# Side-chain changes in a minibinder for a flavin-nucleotide-binding protein

The target is a flavin-nucleotide-binding protein from Mycobacteriaceae.

Target sequence: MTPDSQPVTLLEKYESWTLLSSAKLGRLVVVIDGKPEIFPINFVTQRGTVLFRTAEGTKLFGAVVSDQVLFEADDYNDIGGWSVVVRGAAQVLSTSVEIDEADGAGLYPWIPTLKLHYVRIIPAQITGRRFVFGREPDGGHVPG

Starting binder sequence: NKEKEIQNDLMDVIMAISMVSESGKENDKEELKKRVKEFIKKYGLDEKEVLKRLKKLGVDEEYYEVIKEVLNQ

Folding the sequences together gives this model.
Amino acid sequence: MTPDSQPVTLLEKYESWTLLSSAKLGRLVVVIDGKPEIFPINFVTQRGTVLFRTAEGTKLFGAVVSDQVLFEADDYNDIGGWSVVVRGAAQVLSTSVEIDEADGAGLYPWIPTLKLHYVRIIPAQITGRRFVFGREPDGGHVPG
Amino acid sequence: NKEKEIQNDLMDVIMAISMVSESGKENDKEELKKRVKEFIKKYGLDEKEVLKRLKKLGVDEEYYEVIKEVLNQ
């Protein structure tokens, strides 16, 4: 008997933030000319937002300022995992105060030859899910 | 333009609410209330107008609850 009778459960918001803060890689979806585009990003959480860097000259940088983006991160093992989705607005940080704060967030180091910009996703919604993977019976053996 | 200023300041308020939700600290709730009151006062907004703007953004219910709590004090 599992401790949870549901294969997918919704997480409390604080738990969603805790799990999100434990991950380093996520996926950002931006709509460009009516078409969704997806980009892997290295991120951290800071002040209830998702923070990442992007380089000038990339497709992402040219489109990232948006009122509506989706961001997702997850982790899993053989028995289950979690997924957290953030929907919100993405803004490029431009003031020295914002940039100084972002510098303290602990993003993975970058080689400084790139012209990088901080982007903050300000959440309108955060939805976290925990899931348990199903297990197939093996050769007619069914645990009771 | 005034609408753009309102929107930018609203995004700052939303970020502050999200920060309190992430941290759960009571000290942050008092600072949040002050920030929300200052935003409303700065632009002469009422509850109806603020909630309408939040609805357009599709925010979580918690954001509405914070605004309502502040305005009922």

All structures and binding outcomes described here are computed predictions, not measurements.

## 1. Glu22Ile

Glu22Ile, applied to the starting design, yields a binder predicted to be looser. In the binder's first helix, Glu22 rests against target Trp17 and Gly48 and hydrogen-bonds to the Gly48 backbone. Isoleucine has no polar group to make that bond, which may be why the variant has no reliable placement on the target. The starting design remains the baseline, the best design so far.

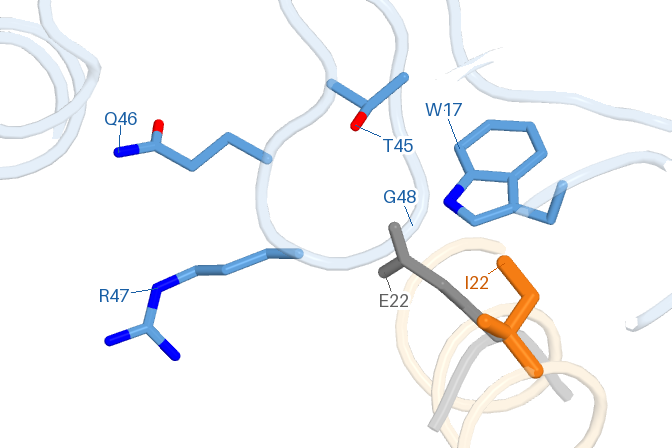
Glu22Ile near target Trp17, Arg47 and Gly48, with the old side chain in gray, the new one in orange and target residues in blue. In every panel, a dashed line is a polar contact in that particular model; a bond that most other predictions lack is treated as absent in the text.

## 2. Ser18Tyr

According to the prediction, the Ser18Tyr variant binds worse than the baseline. Binder Ser18, one helical turn from Glu22, also hydrogen-bonds to the backbone of target Gly48, and it fits against Gly48 and Pro123. With tyrosine, the bound arrangement becomes uncertain. A serine this close to the target's main chain probably leaves little room for a ring.

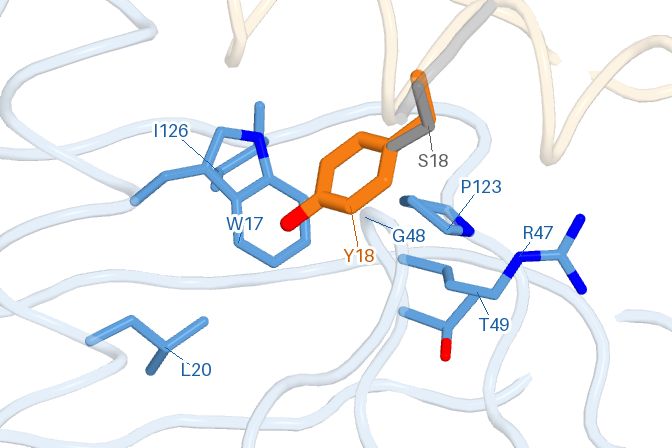
Ser18Tyr overlaid on the baseline pose, among target Trp17, Gly48, Thr49 and Pro123.

## 3. Glu22Gln

For Glu22Gln, the computed verdict is a loss. Glutamine is nearly the shape of glutamate and could in principle reach target Trp17 and Gly48, yet no dependable complex emerges. Because the main difference is charge, the result suggests that the site prefers a carboxylate, which accepts hydrogen bonds more strongly than a neutral amide.

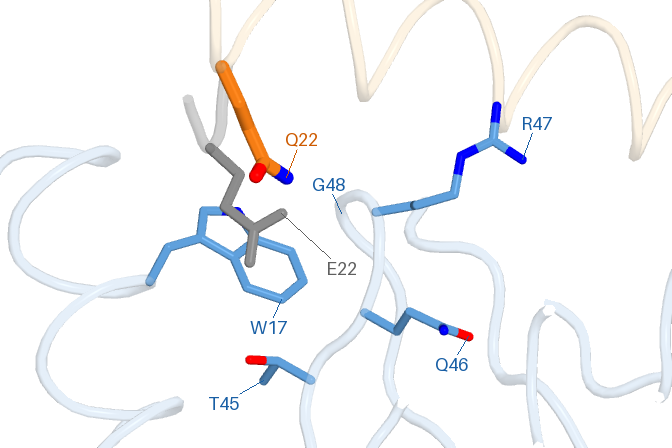
Glu22Gln beside target Trp17, Arg47 and Gly48.

## 4. Val59Asp

If the binder is given Val59Asp, it is expected to bind the target worse. Val59 lies in a binder loop and makes a nonpolar contact with target Ala124. The aspartate variant cannot be placed with confidence. A plausible reason is that pressing a charge against alanine's methyl group strips away water without supplying a polar partner.

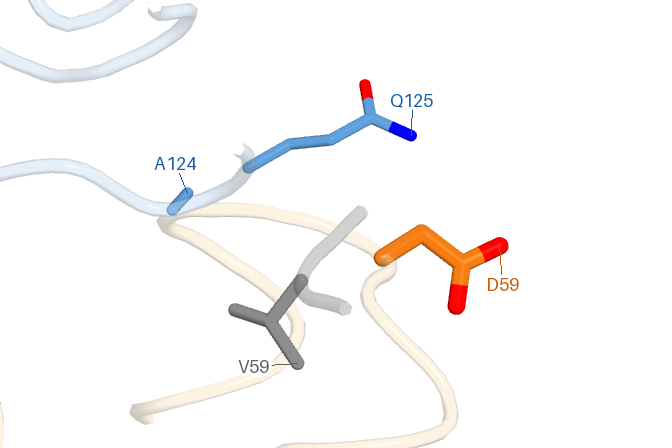
Val59Asp next to target Ala124 and Gln125.

## 5. Ser18Gln

Relative to the baseline, Ser18Gln is predicted to disfavor complex formation. Serine's hydrogen bond to target Gly48 and its contact with Pro123 give way to a poorly defined complex. Glutamine can form hydrogen bonds too, so polarity alone seems insufficient. Its amide probably sits too far from the binder helix to stand in for serine's hydroxyl.

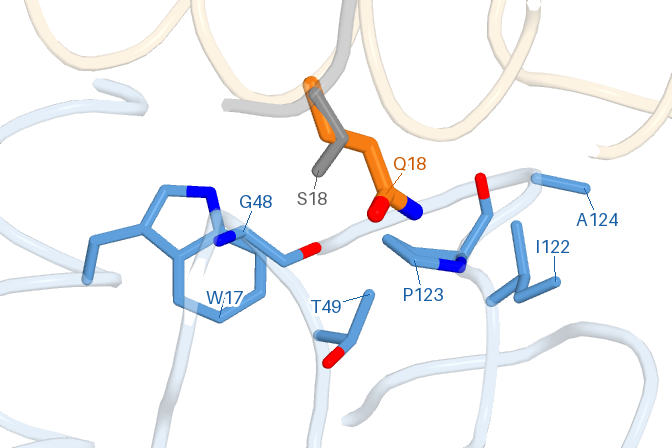
Ser18Gln superimposed on the baseline pose, with target Gly48, Thr49 and Pro123.

## 6. Met15Ile

With Met15Ile, predicted binding improves over the baseline. Met15, in the binder's first helix, lies against target Thr49 and Arg120. Isoleucine keeps Thr49 and trades Arg120 for Ile122, a hydrophobic partner that may suit its compact, less flexible side chain.

Elsewhere, target Gln125 gains a hydrogen bond from binder Asp60 and loses one to the backbone of binder Gly58, so the benefit may not be purely local. Ile15 is carried forward in the new baseline.

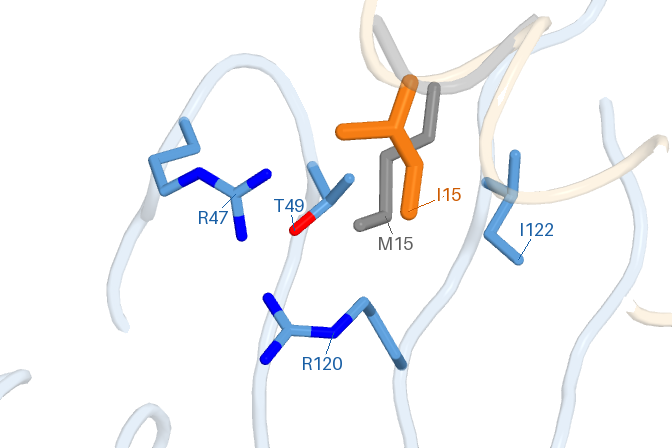
Met15Ile among target Arg47, Thr49, Arg120 and Ile122.

## 7. Glu22Trp

Applying Glu22Trp to this baseline yields a far looser binder in the prediction. Glutamate touches target Trp17 while bonding to the Gly48 backbone. A second tryptophan might seem a natural partner for Trp17, but no credible binding geometry results. The bulky indole cannot replace glutamate as a hydrogen-bond acceptor, which likely contributes.

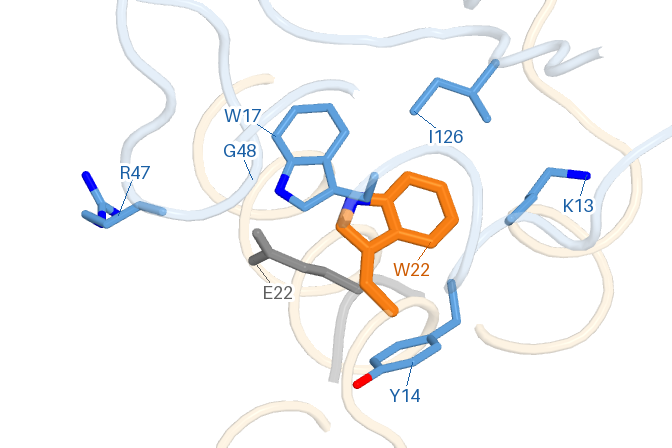
Glu22Trp near target Tyr14, Trp17, Arg47 and Gly48.

## 8. Ser18Leu

The prediction has the Ser18Leu variant binding much worse than the baseline. Leucine removes the hydroxyl that bonds to target Gly48 and adds bulk beside Pro123, and the binder's position is left unresolved. Extra hydrophobic surface apparently cannot compensate where a small polar group meets the target backbone.

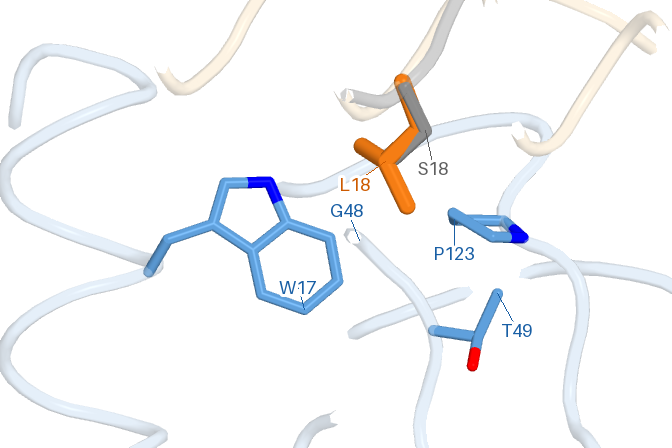
Ser18Leu laid over the baseline pose, beside target Trp17, Gly48, Thr49 and Pro123.

## 9. Glu22Met

The change is Glu22Met, and the predicted verdict is a large loss. Methionine is long and flexible enough that it could lie along target Trp17 as glutamate does, but the variant finds no convincing fit. Its sulfur is a weak acceptor, which again points to the bond between the carboxylate and target Gly48.

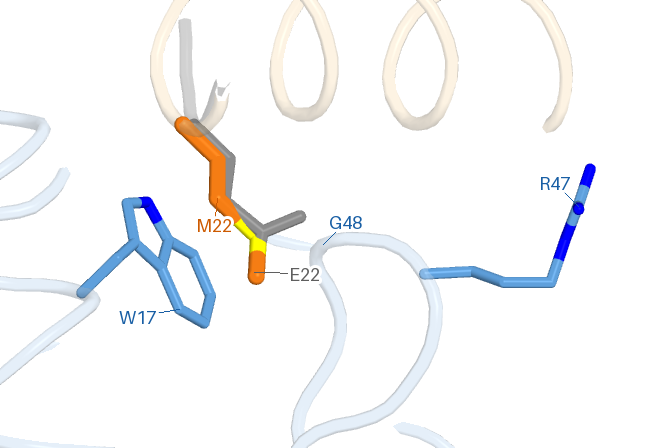
Glu22Met with target Trp17, Arg47 and Gly48.

## 10. Met19Phe

Given Met19Phe, the binder is expected to bind far worse. Met19 extends from the binder's first helix to lean on target Arg47. Aromatic rings often stack well on arginine, yet here the modelled complex is unreliable. Methionine may bend around Arg47 in a way that a rigid ring cannot, although one substitution is thin evidence.

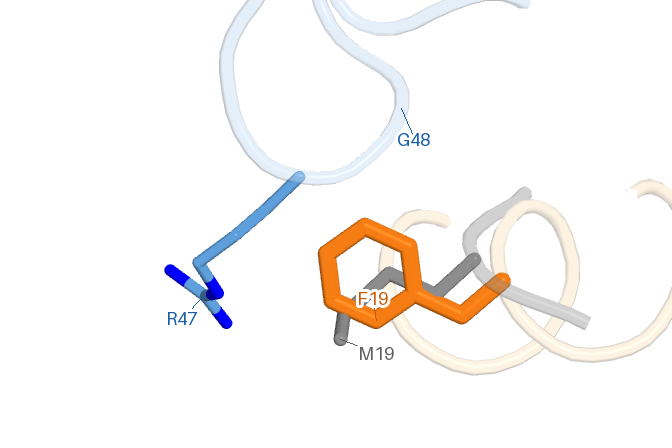
Met19Phe overlaid on the baseline pose, next to target Arg47 and Gly48.

## 11. Val59Tyr

Compared with the baseline, Val59Tyr seems to strongly disfavor the modelled complex. Valine's contact with target Ala124 has no trustworthy counterpart in the variant. Tyrosine may be too large to let this binder loop approach the target strand. Taken with the aspartate result, this suggests a preference for a compact, nonpolar side chain.

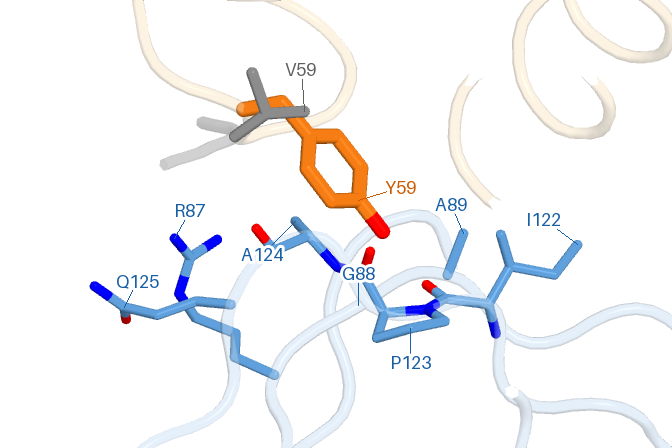
Val59Tyr superimposed on the baseline pose, near target Arg87, Ala89, Ala124 and Gln125.

## 12. Glu22Lys

With Glu22Lys, predicted binding deteriorates sharply versus the baseline. Glutamate's contacts with target Trp17 and Gly48 give way to an uncertain placement. Lysine's ammonium group cannot accept a backbone hydrogen bond, and its positive charge may also be unwelcome near target Arg47.

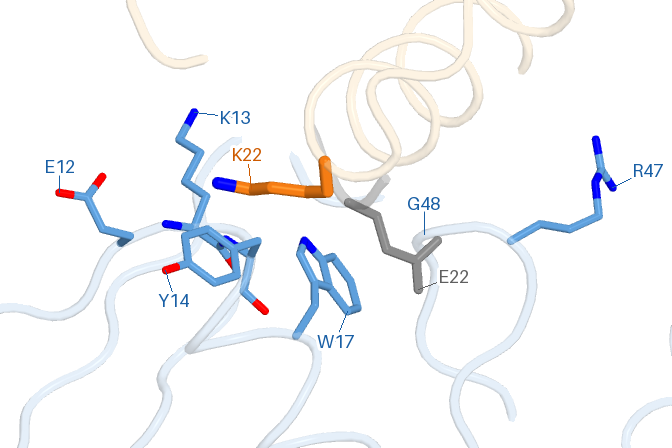
Glu22Lys laid over the baseline pose, with target Lys13, Trp17, Arg47 and Gly48.

## 13. Ser21Leu

Ser21Leu, applied to the baseline, yields a binder predicted to be much tighter. Ser21, in the binder's first helix, sits against target Lys13, whereas leucine only grazes Lys13 and Tyr14. The hydrogen bond to target Gln125 also shifts from binder Asp60 back to the Gly58 backbone.

These contacts do not explain so large a gain. Leucine favors helices more than serine does, so it may steady the segment carrying binder Ser18 and Glu22. Leu21 joins Ile15 in the baseline.

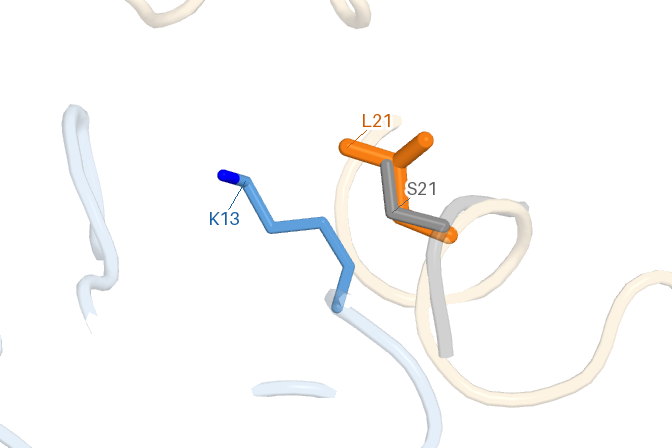
Ser21Leu beside target Lys13.

## 14. Leu57Ile

According to the prediction, the Leu57Ile variant binds about as well as the baseline. Leu57, in the binder's third helix, only brushes target Gln68 and Ala124, and isoleucine does the same. Exchanging similar hydrophobic side chains at such a light contact probably alters little. The baseline keeps Leu57.

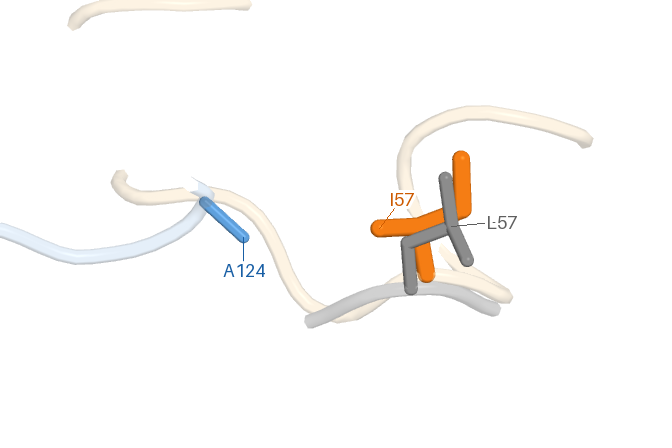
Leu57Ile next to target Ala124.

## 15. Ser18Tyr

Ser18Tyr is now tried alongside Ile15 and Leu21, and the computed verdict is a large loss. In this baseline, serine still bonds to target Gly48 and nestles against Pro123, and tyrosine again leaves the complex ill defined. The improvements elsewhere on the helix do not appear to make room for a ring.

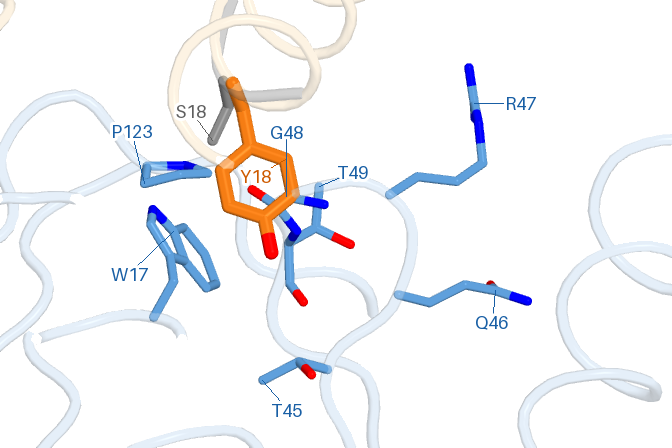
Ser18Tyr overlaid on the current baseline pose, among target Trp17, Arg47, Gly48 and Pro123.

## 16. Met11Asn

If the binder receives Met11Asn, it is expected to bind the target better. Met11, in the binder's first helix, contacts target Ile122, and asparagine preserves that contact. In the binder's fourth helix, Tyr63 gains a contact with target Pro123.

The local contact offers no clear reason to prefer a polar residue. Perhaps the shorter side chain lets the binder settle differently against the target strand. Asn11 is carried forward with Ile15 and Leu21.

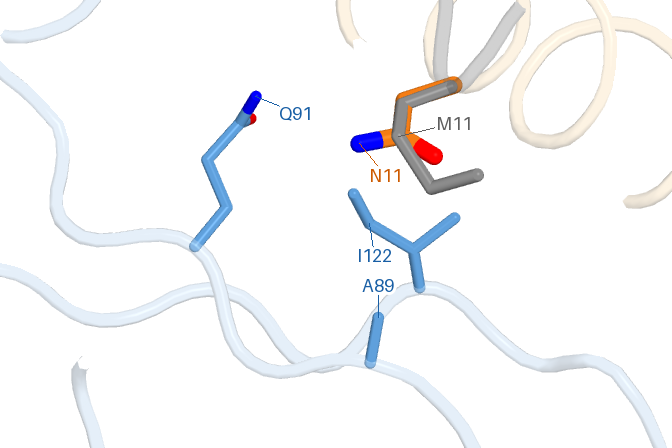
Met11Asn near target Ala89, Gln91 and Ile122.

## 17. Glu22Asp

Relative to the baseline, Glu22Asp is predicted to strongly disfavor complex formation. Aspartate keeps the negative charge and still touches target Trp17, but it is one methylene shorter and loses the hydrogen bond to Gly48. A new salt bridge between binder Glu62 and target Lys13 does not make up the difference.

Glutamine preserves length without charge, and aspartate preserves charge without length. Since both fare worse, the position appears to need the two properties together.

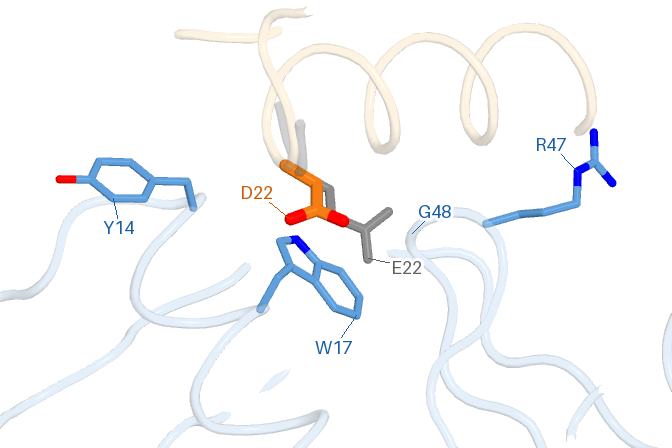
Glu22Asp with target Tyr14, Trp17, Arg47 and Gly48.

## 18. Leu57Trp

With Leu57Trp, computed binding deteriorates versus the baseline. Where leucine just skims target Ala124, tryptophan presses against Ala89, Ile122 and Ala124. Binder Glu62 gains a salt bridge to target Lys13, while binder Tyr63 loses its contact with target Pro123. The large ring may nudge the neighboring interface out of position, a reminder that added contact need not mean a better fit. Leu57 stays.

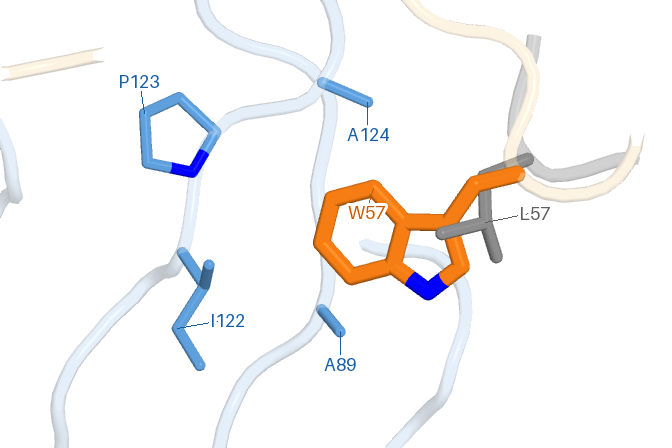
Leu57Trp among target Ala89, Ile122, Pro123 and Ala124.

## What this target wants from a binder

The best design overall combines Met11Asn, Met15Ile and Ser21Leu. It is predicted to bind far better than the starting design, and its interface is modelled with confidence.

Final binder sequence: NKEKEIQNDLNDVIIAISMVLESGKENDKEELKKRVKEFIKKYGLDEKEVLKRLKKLGVDEEYYEVIKEVLNQ

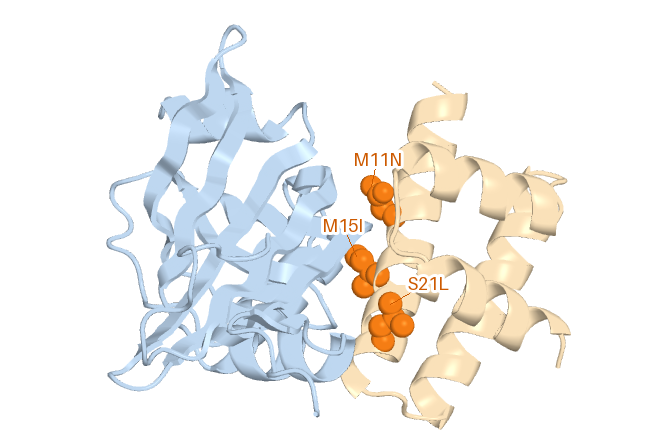
The whole final complex, with the target in pale blue, the binder in pale orange and side chains that differ from the start as orange spheres.

The predictions favor a binder that meets the target's backbone in two regions. At the target's Gly48 loop, binder Ser18 offers a small hydroxyl-bearing side chain, and Glu22 offers a carboxylate with enough reach to bond while lying against target Trp17. Every replacement tried at either position lowers predicted binding.

Along the same binder helix, Asn11, Ile14 and Ile15 gather around target Ile122. Asparagine is preferred to methionine at position 11, and a branched hydrophobic side chain is preferred at 15. Flexible Met19 suits target Arg47, and leucine is strongly favored over serine at binder position 21, possibly for helix stability.

The second region is the target strand from Pro123 to Ile126. Binder Gly58 bonds through its backbone to target Gln125, and compact, nonpolar Val59 covers target Ala124. Binder Asp60 bonds to the backbone of Ala124 and Ile126 and forms a salt bridge with target Lys13, while binder Tyr63 bonds to the Pro123 backbone. The roles of binder Ile14, Gly58, Asp60 and Tyr63 rest on modelled contacts alone, since no variant changes them.

On the binder, the predictions argue against larger side chains at 18, aromatic rings at 19, 57 and 59, a negative charge at 59, and any departure from glutamate's length and charge at 22.